The target is an RNA polymerase sigma factor from a Marinimicrobia bacterium, possibly just one domain of it.

Target sequence: MIYHLFFRMLKDHDEAKDLTQDTFFKAYKKYNSFRHESSVSTWLYRIAVNTGINYLKRKKYIAERTKGEAAMVNAGTDPGVSVEFDYSALTNAISKLSPRQQSVVILRVYQNLPFRQIANIVGGTENAAKVNFSHAIKNLRSILKGVKK

Starting minibinder: SDDDDEEELREAIREFKRVLEEIKELARRAGPEDEEFGEAALADPEAALRFVKRRFKRGGDPRELREEVEDHIAFLEIIEELAERAEERRRRRR

Co-folded model of the target and the binder:
């Protein structure tokens, strides 16, 4: 379950295994504070989503830092555009969403969760989660078309 | 709910499959590398449909399930945009 969430987000086996281990390690450390106000799976999803979002932020930060150096090194080279470009475009678009919008998209699309459960994971109302999903989709479309207002 | 709600769910599932096939065709026309990307970019759409069908068989609300399918379609349309860009780029290449 958690592994497949991360693999669908990242398309990388080793990254998905690492984040899965991190999620369970964090869950183990926090189990004594778990107050049973939600299901174990809802609680575990909170940890997993936060772990995945933080990883995407770090991955984006590293990519932005290396672009300056890559531009100097890769000048005149033909990058693996078809795979790297398309994957980076989707990952980059998702990373530009607010953390809440990222969480809502990930949980809705990759985990098929109802909005009432998503609201329990991210906080807020069921209707707020629906609105956040709608805004996230609009934002992704805008980012991918290259049209900004 | 009634037969209208169930029919709307079936229509949403048909639309989901139609958009998915369009993405696969766009990726195929763009070339072998972009076809492989198209498949990798998809969020396991068959699993999403299996989950919807299972929940329906267990008495799930067809209106709620329809909304879920429609939300997946909205995400697939984003992937379709990426596939369209890949095909357009290939057509411009000589």
């Amino acid at each position: 379950m958690i592994y497949h969430l991360f693999f669908r987000m990242l398309k990388d086996h080793d990254e998905a295994k690492d984040l899965t281990q991190d999620t369970f390690f964090k869950a183990y450390k926090k189990y004594n504070s778990f107050r049973h106000e939600s299901s174990v799976s809802t609680w575990l999803y909170r940890i997993a989503v936060n772990t995945g979002i933080n990883y995407l932020k770090r991955k984006k930060y590293i990519a932005e830092r290396t672009k300056g150096e890559a531009a100097m090194v890769n000048a005149g080279t033909d990058p693996g555009v078809s795979v790297e470009f398309d994957y980076s475009a989707l990952t980059n678009a998702i990373s530009k969403l607010s953390p809440r919008q990222q969480s809502v998209v990930i949980l809705r699309v990759y985990q098929n969760l109802p909005f009432r459960q998503i609201a329990n994971i991210v906080g807020g109302t069921e209707n707020a989660a629906k609105v956040n999903f709608s805004h996230a989709i609009k934002n992704l479309r805008s980012i991918l078309k290259g049209v900004k207002k | 709910s009634d037969d209208d709600d169930e029919e709307e769910l079936r229509e949403a599932i048909r639309e989901f499959k139609r958009v998915l096939e369009e993405i696969k065709e766009l990726a195929r026309r763009a070339g072998p590398e972009d076809e492989e990307f198209g498949e990798a970019a998809l969020a396991d759409p068959e699993a999403a449909l299996r989950f919807v069908k299972r929940r329906f068989k267990r008495g799930g609300d067809p209106r709620e399930l329809r909304e879920e399918v429609e939300d997946h379609i909205a995400f697939l349309e984003i992937i379709e945009e990426l596939a369209e860009r890949a095909e357009e780029r290939r057509r411009r290449r000589r």

All structures and outcomes here are computed predictions, and none has been checked by experiment.

How does the starting binder fare with Phe51→Met, Glu68→Ala and Ile78→Met?

Prediction: The candidate ranks far lower. In the starting design, Phe51 rests against the target's Asn112, Glu68 against its Arg108, and Ile78 against its Ile137, Leu140 and Arg141. With all three replaced, no reliable binding arrangement emerges, and the blame cannot be assigned to any one mutation.

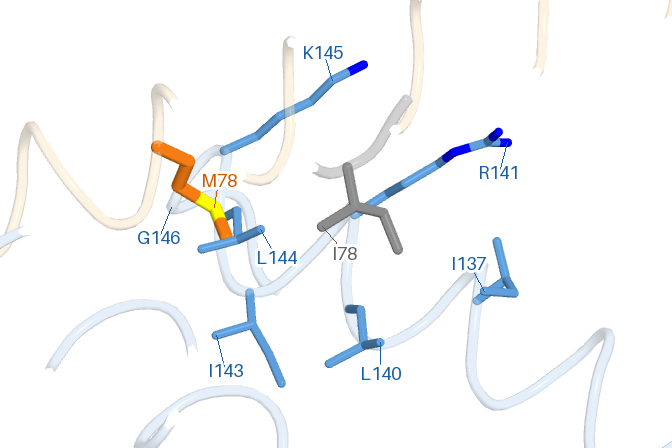
Ile78→Met overlaid on the earlier pose near target Ile137, Leu140 and Arg141, with the old side chain gray, the new one orange and target residues blue. The close-ups each come from a single predicted structure, whose polar contacts are dashed; the description keeps to bonds found in a majority of the models.

What does Asp71→Glu, in the binder's third helix, do?

Prediction: It is expected to destabilize the complex severely. Asp71 forms a salt bridge with the target's Arg108 and fits against its Phe115 and Phe133. Glutamate keeps the charge, yet the binder's placement becomes uncertain, suggesting that this site has little room for an extra methylene.

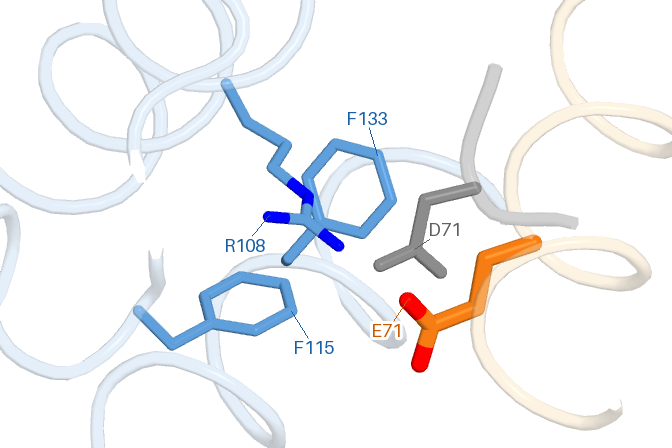
Asp71→Glu beside target Arg108, Phe115 and Phe133.

What follows from Ala74→His and Glu77→Tyr on the same helix?

Prediction: The pair ranks lower. Ala74 sits snugly against the target's Ile137, and Glu77 pairs with its Arg141. Histidine only grazes those two residues, while tyrosine loses the salt bridge and hardly reaches Arg141. A small side chain and an acid probably suit this surface better than two rings.

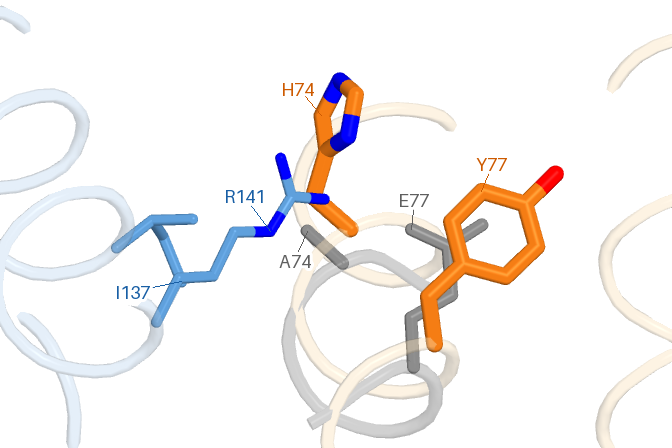
Ala74→His and Glu77→Tyr with target Ile137 and Arg141.

How does Glu33→Thr, in the second helix, affect the design?

Prediction: Modelled binding diminishes sharply. Glu33 only brushes the target's Ser82 and Val83, yet the threonine candidate finds no dependable pose. Such slight contacts do not explain the result. The starting design is still the incumbent.

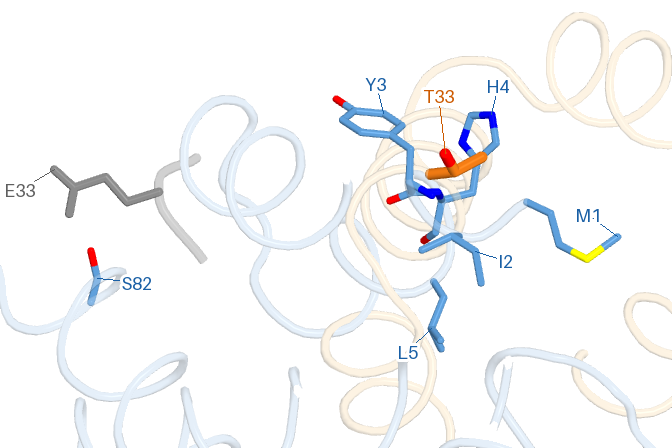
Glu33→Thr overlaid on the earlier pose, with target Ser82 and residues Met1 through Leu5.

What happens with Ala27→Leu in the first helix?

Prediction: The mutation is predicted to stabilize the complex, and this candidate becomes the incumbent. Alanine makes no consistent contact, whereas leucine reaches Phe85 in a target loop, plausibly shielding that hydrophobic ring from water. The binder's Arg90 also gains contact with target Glu84, while its Ala40 and Ala43 lose contacts with target Lys11 and Tyr110, respectively.

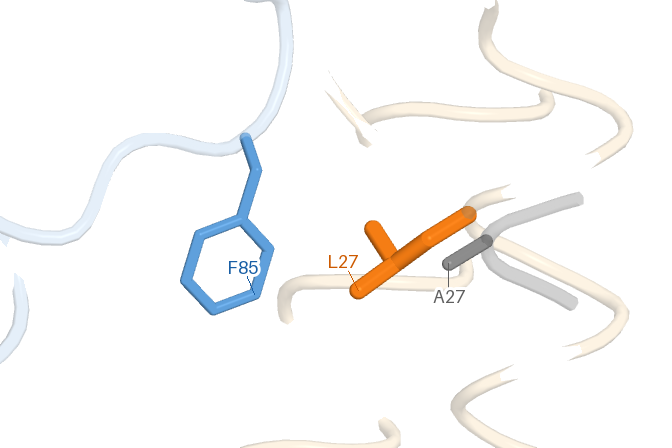
Ala27→Leu beside target Phe85.

What comes of adding Ala41→Leu and Glu67→Asp?

Prediction: Together they boost predicted binding, and both carry forward. Ala41 merely skims the target's Lys11, but Leu41 nestles against its Phe85, Tyr87 and Leu90 and makes a backbone hydrogen bond to its Tyr110. Asp67 gives up glutamate's salt bridge with target Lys130 and just grazes Arg108. Amid other contact changes, the binder's Phe37 and Gly38 gain backbone hydrogen bonds to target Tyr87. The added hydrophobic packing may drive the gain, though neither mutation is tested alone.

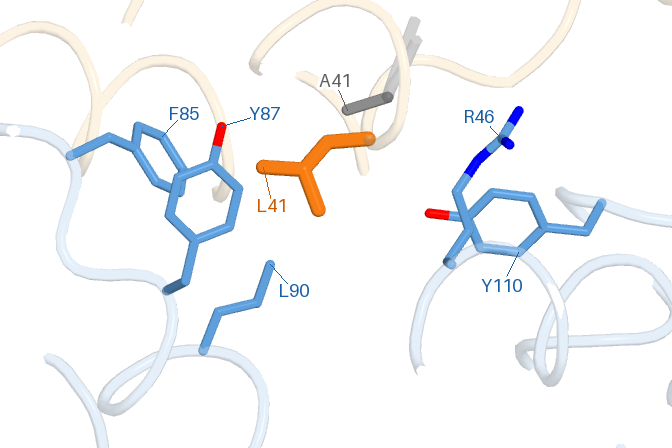
Ala41→Leu among target Phe85, Tyr87, Leu90 and Tyr110.

What is the effect of Arg90→Ser near the binder's C-terminus?

Prediction: The ranking is essentially unchanged, so the incumbent stays. Arginine and serine each make only glancing contact with the target's Glu84, so the positive charge seems to contribute little here.

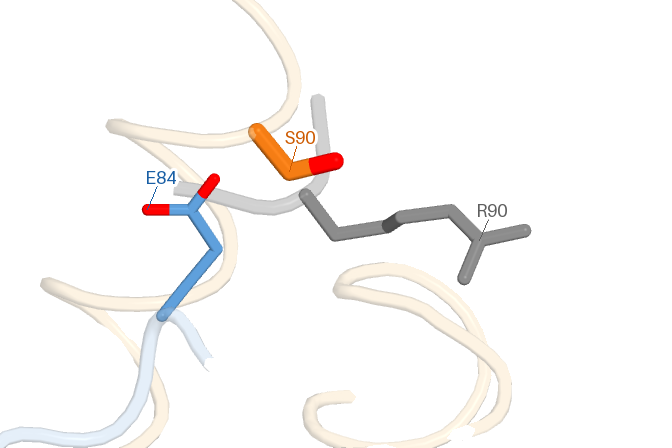
Arg90→Ser near target Glu84.

Where does a candidate with Phe51→Leu, Asp67→Asn and Ala86→Glu rank?

Prediction: Far below the incumbent. Position 51 still meets target Asn112, and position 67 still skims Arg108. Ala86 lies against the target's Glu84 and Phe85, but glutamate keeps only the Phe85 contact. The binder shifts, its Asp34 losing hold of target Val83 and Glu84, and its Phe37 losing the bond to Tyr87. Repulsion between the new glutamate and the acidic target loop is one possible cause.

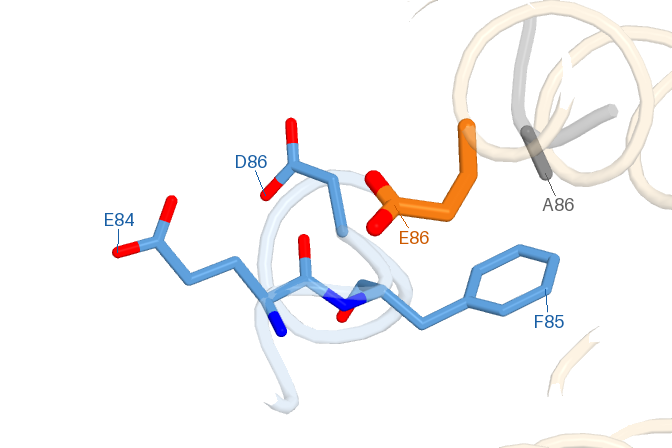
Ala86→Glu beside target Glu84, Phe85 and Asp86.

What if Leu27→Ala is applied to the incumbent?

Prediction: The reversion is expected to destabilize the complex. Contact between position 27 and target Phe85 disappears, as do the backbone hydrogen bonds from binder Phe37 and Gly38 to target Tyr87. This single mutation indicates that Leu27 still matters with Leu41 present, perhaps by steadying the target loop.

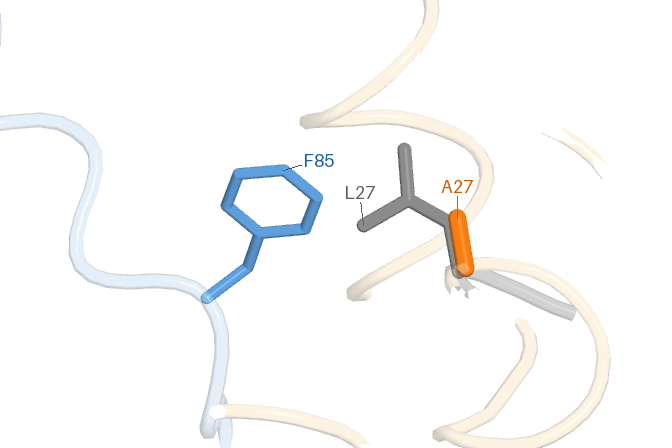
Leu27→Ala beside target Phe85.

How do Arg55→Ile, Phe75→Trp and Arg85→Lys perform together?

Prediction: They greatly diminish modelled binding. The binder's Arg55 and Arg85 hydrogen-bond to the target backbone at Asn112 and Leu144, respectively, and Arg85 also touches Lys149. Phe75 fills a largely hydrophobic patch formed by target Val105, Val109, Tyr110, Ile137 and Leu140. The candidate has no trustworthy pose. Tryptophan may be too bulky, but losing either arginine could also matter.

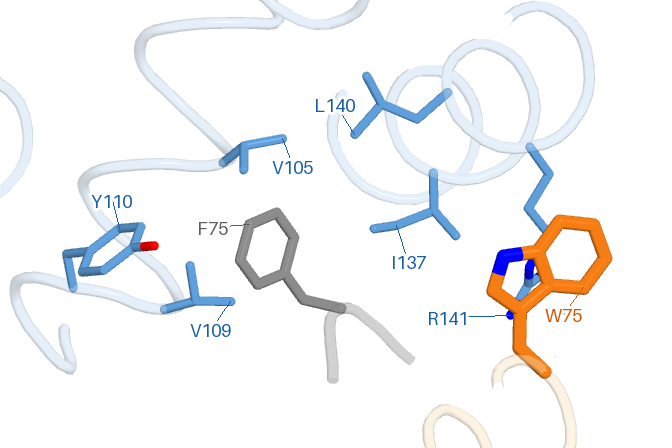
Phe75→Trp overlaid on the earlier pose among target Val105, Val109, Tyr110, Ile137 and Leu140.

What do Glu77→Asp and Ile79→Pro do to the complex?

Prediction: The complex is predicted to be strongly destabilized, with no well-defined arrangement. In the incumbent, Glu77 forms a salt bridge with target Arg141, and Ile79 leans on target Phe85 and Leu90. Aspartate has less reach, and proline, lacking a backbone amide hydrogen, probably disrupts the third helix, which carries much of the interface.

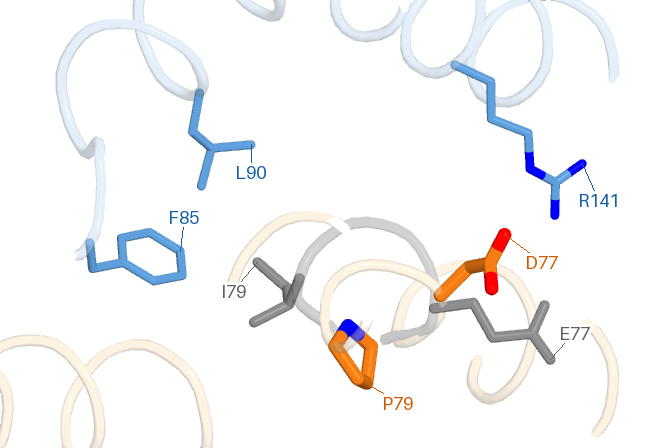
Glu77→Asp and Ile79→Pro overlaid on the earlier pose with target Phe85, Leu90 and Arg141.

What results from combining Glu68→Asp with Asp71→Glu?

Prediction: This candidate ranks much lower. Position 68 trades packing against target Arg108 for a backbone hydrogen bond to it. Glu71 still touches target Phe133 but loses both the packing and the salt bridge with Arg108. The binder's His72 and Phe75 also part from target Val109 and Tyr110, respectively. As with Asp71→Glu alone, side-chain length appears to count as well as charge.

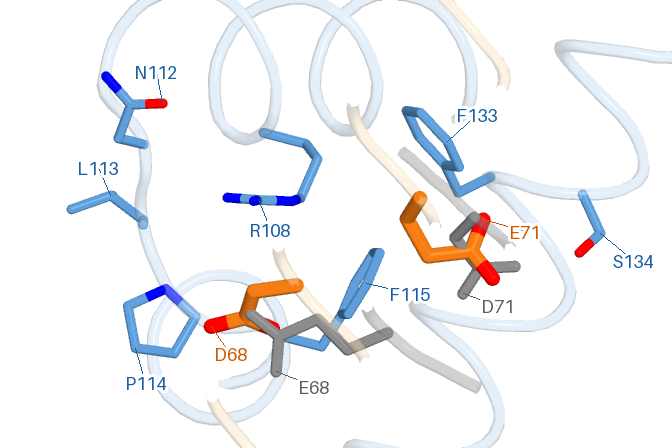
Asp71→Glu and Glu68→Asp near target Arg108, Asn112, Phe115 and Phe133.

How does the incumbent respond to Leu27→Val and Glu33→Asp?

Prediction: Expected binding diminishes. The shorter valine scarcely reaches target Phe85. Glu33 hydrogen-bonds to target Ser82, while Asp33 bonds to that residue's backbone and lies against Val81 and Ser82. The binder's Glu68 also gains a salt bridge with target Arg108. Given the result with alanine at 27, lost Phe85 packing is the likelier cause.

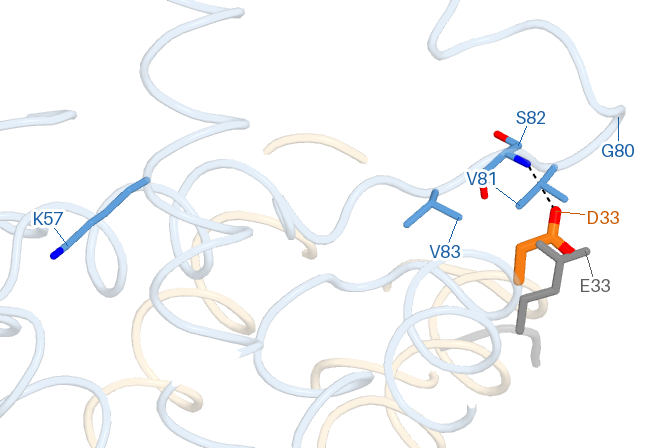
Glu33→Asp near target Val81, Ser82 and Val83.

What about Glu33→Leu together with Ala40→Tyr?

Prediction: The candidate ranks about level with the incumbent and is not kept. Leu33 exchanges the hydrogen bond to target Ser82 for packing against Lys60, Val81 and Val83. Ala40 only brushes target Val49, whereas tyrosine reaches Met9 and Leu56. These new contacts bring no net benefit, and they show that a design can do without glutamate at 33.

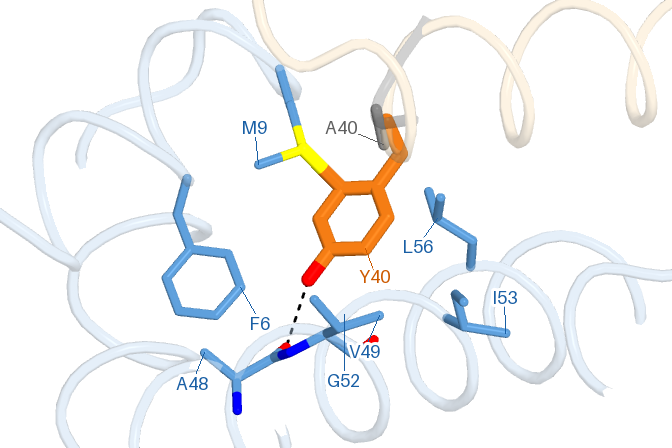
Ala40→Tyr near target Met9, Val49 and Leu56.

How do Phe37→Val and Arg89→His compare with the incumbent?

Prediction: Modelled binding holds roughly steady, and the incumbent remains. Phe37 touches target Ile53 and makes a backbone hydrogen bond to Tyr87, while valine simply packs against Tyr87. His89 replaces arginine's salt bridge to target Glu84 with packing and keeps a hydrogen bond to that residue. The binder's Gly38 loses its bond to Tyr87, but Asp34 and Arg90 gain contacts along the target loop, which may compensate.

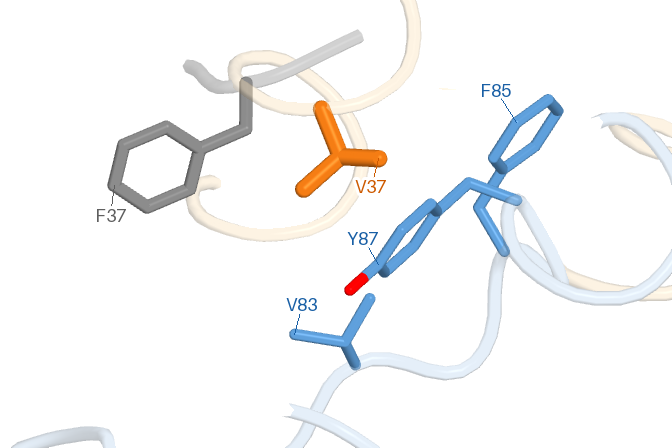
Phe37→Val with target Val83, Phe85 and Tyr87.

What is the outcome of Leu27→Gly, Ala48→Ser and Phe51→Leu?

Prediction: The trio ranks lower. Serine turns alanine's faint contact with target Asn112 into a hydrogen bond, and Leu51 meets Asn112 as phenylalanine does. Glycine, however, cannot reach target Phe85, and the binder's Asp34 loses contact with target Val83. The decline fits the other candidates that shorten Leu27, although these three effects cannot be separated.

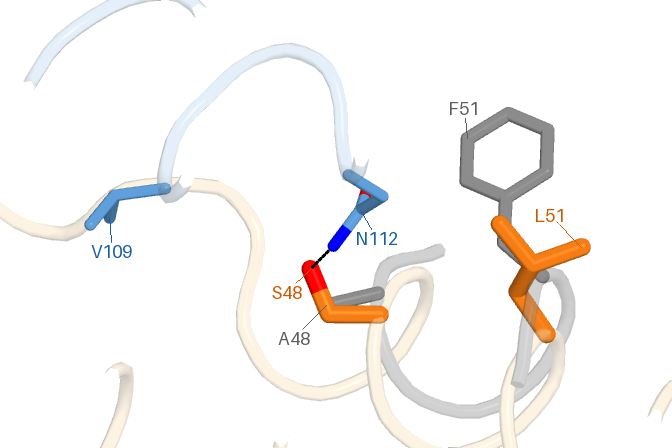
Ala48→Ser and Phe51→Leu near target Val109 and Asn112.

What happens with Asp44→Pro, Pro45→Leu and Arg90→Ser?

Prediction: These mutations are predicted to stabilize the complex, and all three are kept. Neither Asp44 nor Pro45 has a lasting target contact, but Pro44 rests on target Tyr110 and Leu45 grazes Val109. Ser90, like arginine, only skims target Glu84. The pose shifts, bringing binder Phe37 onto target Phe85 while Phe37 and Gly38 lose their backbone bonds to Tyr87. Since Arg90→Ser alone makes little difference, the gain probably comes from positions 44 and 45, perhaps through proline's nonpolar ring meeting the tyrosine.

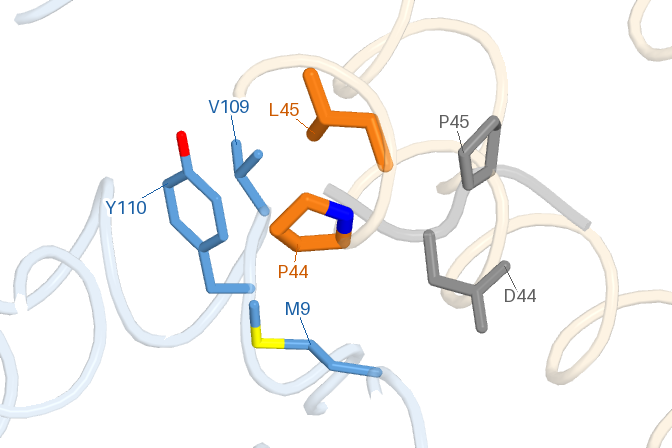
Asp44→Pro and Pro45→Leu near target Val109 and Tyr110.

That candidate is the best overall, ranking far above the start with a confidently predicted interface. It carries Ala27→Leu, Ala41→Leu, Asp44→Pro, Pro45→Leu, Glu67→Asp and Arg90→Ser.

Final sequence: SDDDDEEELREAIREFKRVLEEIKELLRRAGPEDEEFGEALLAPLEAALRFVKRRFKRGGDPRELRDEVEDHIAFLEIIEELAERAEERSRRRR

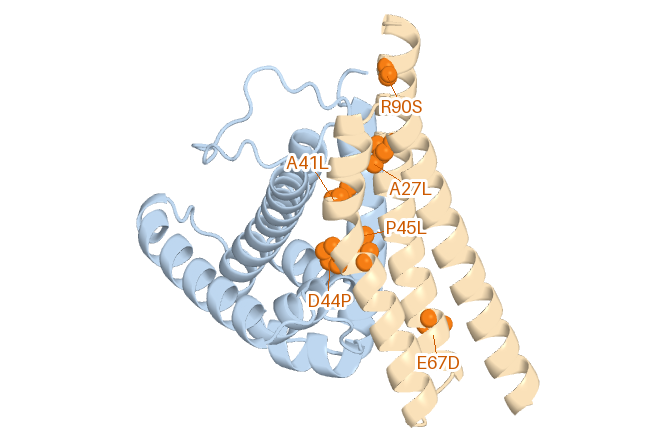
The final complex, with the target pale blue, the binder pale orange and side chains that differ from the start as orange spheres.

The predictions favor a binder whose third helix lays hydrophobic side chains along the target's helices: Phe75 against Val105, Val109 and Tyr110, a small Ala74 against Ile137, Ile78 against Ile137 and Leu140, and Leu82 against Leu90 and Leu144. Around these, the binder's Glu64, Asp71 and Glu77 pair with target Arg116, Arg108 and Arg141, respectively, with the short aspartate preferred at 71.

They also favor nonpolar cover for the target loop at Phe85, supplied by binder Leu27, Phe37, Leu41 and Ile79, with the clearest evidence for a leucine-sized side chain at 27. Binder Pro44 covers target Tyr110, while Asp34 and Arg89 hold the loop through polar contacts. Positions 37, 40, 89 and 90 appear more tolerant.

The changes to avoid are lengthening Asp71, shrinking Leu27 and, for unclear reasons, placing threonine at 33. Rings at 74 and 77, tryptophan at 75, proline at 79 and glutamate at 86 also look unfavorable, though each is seen only alongside other mutations.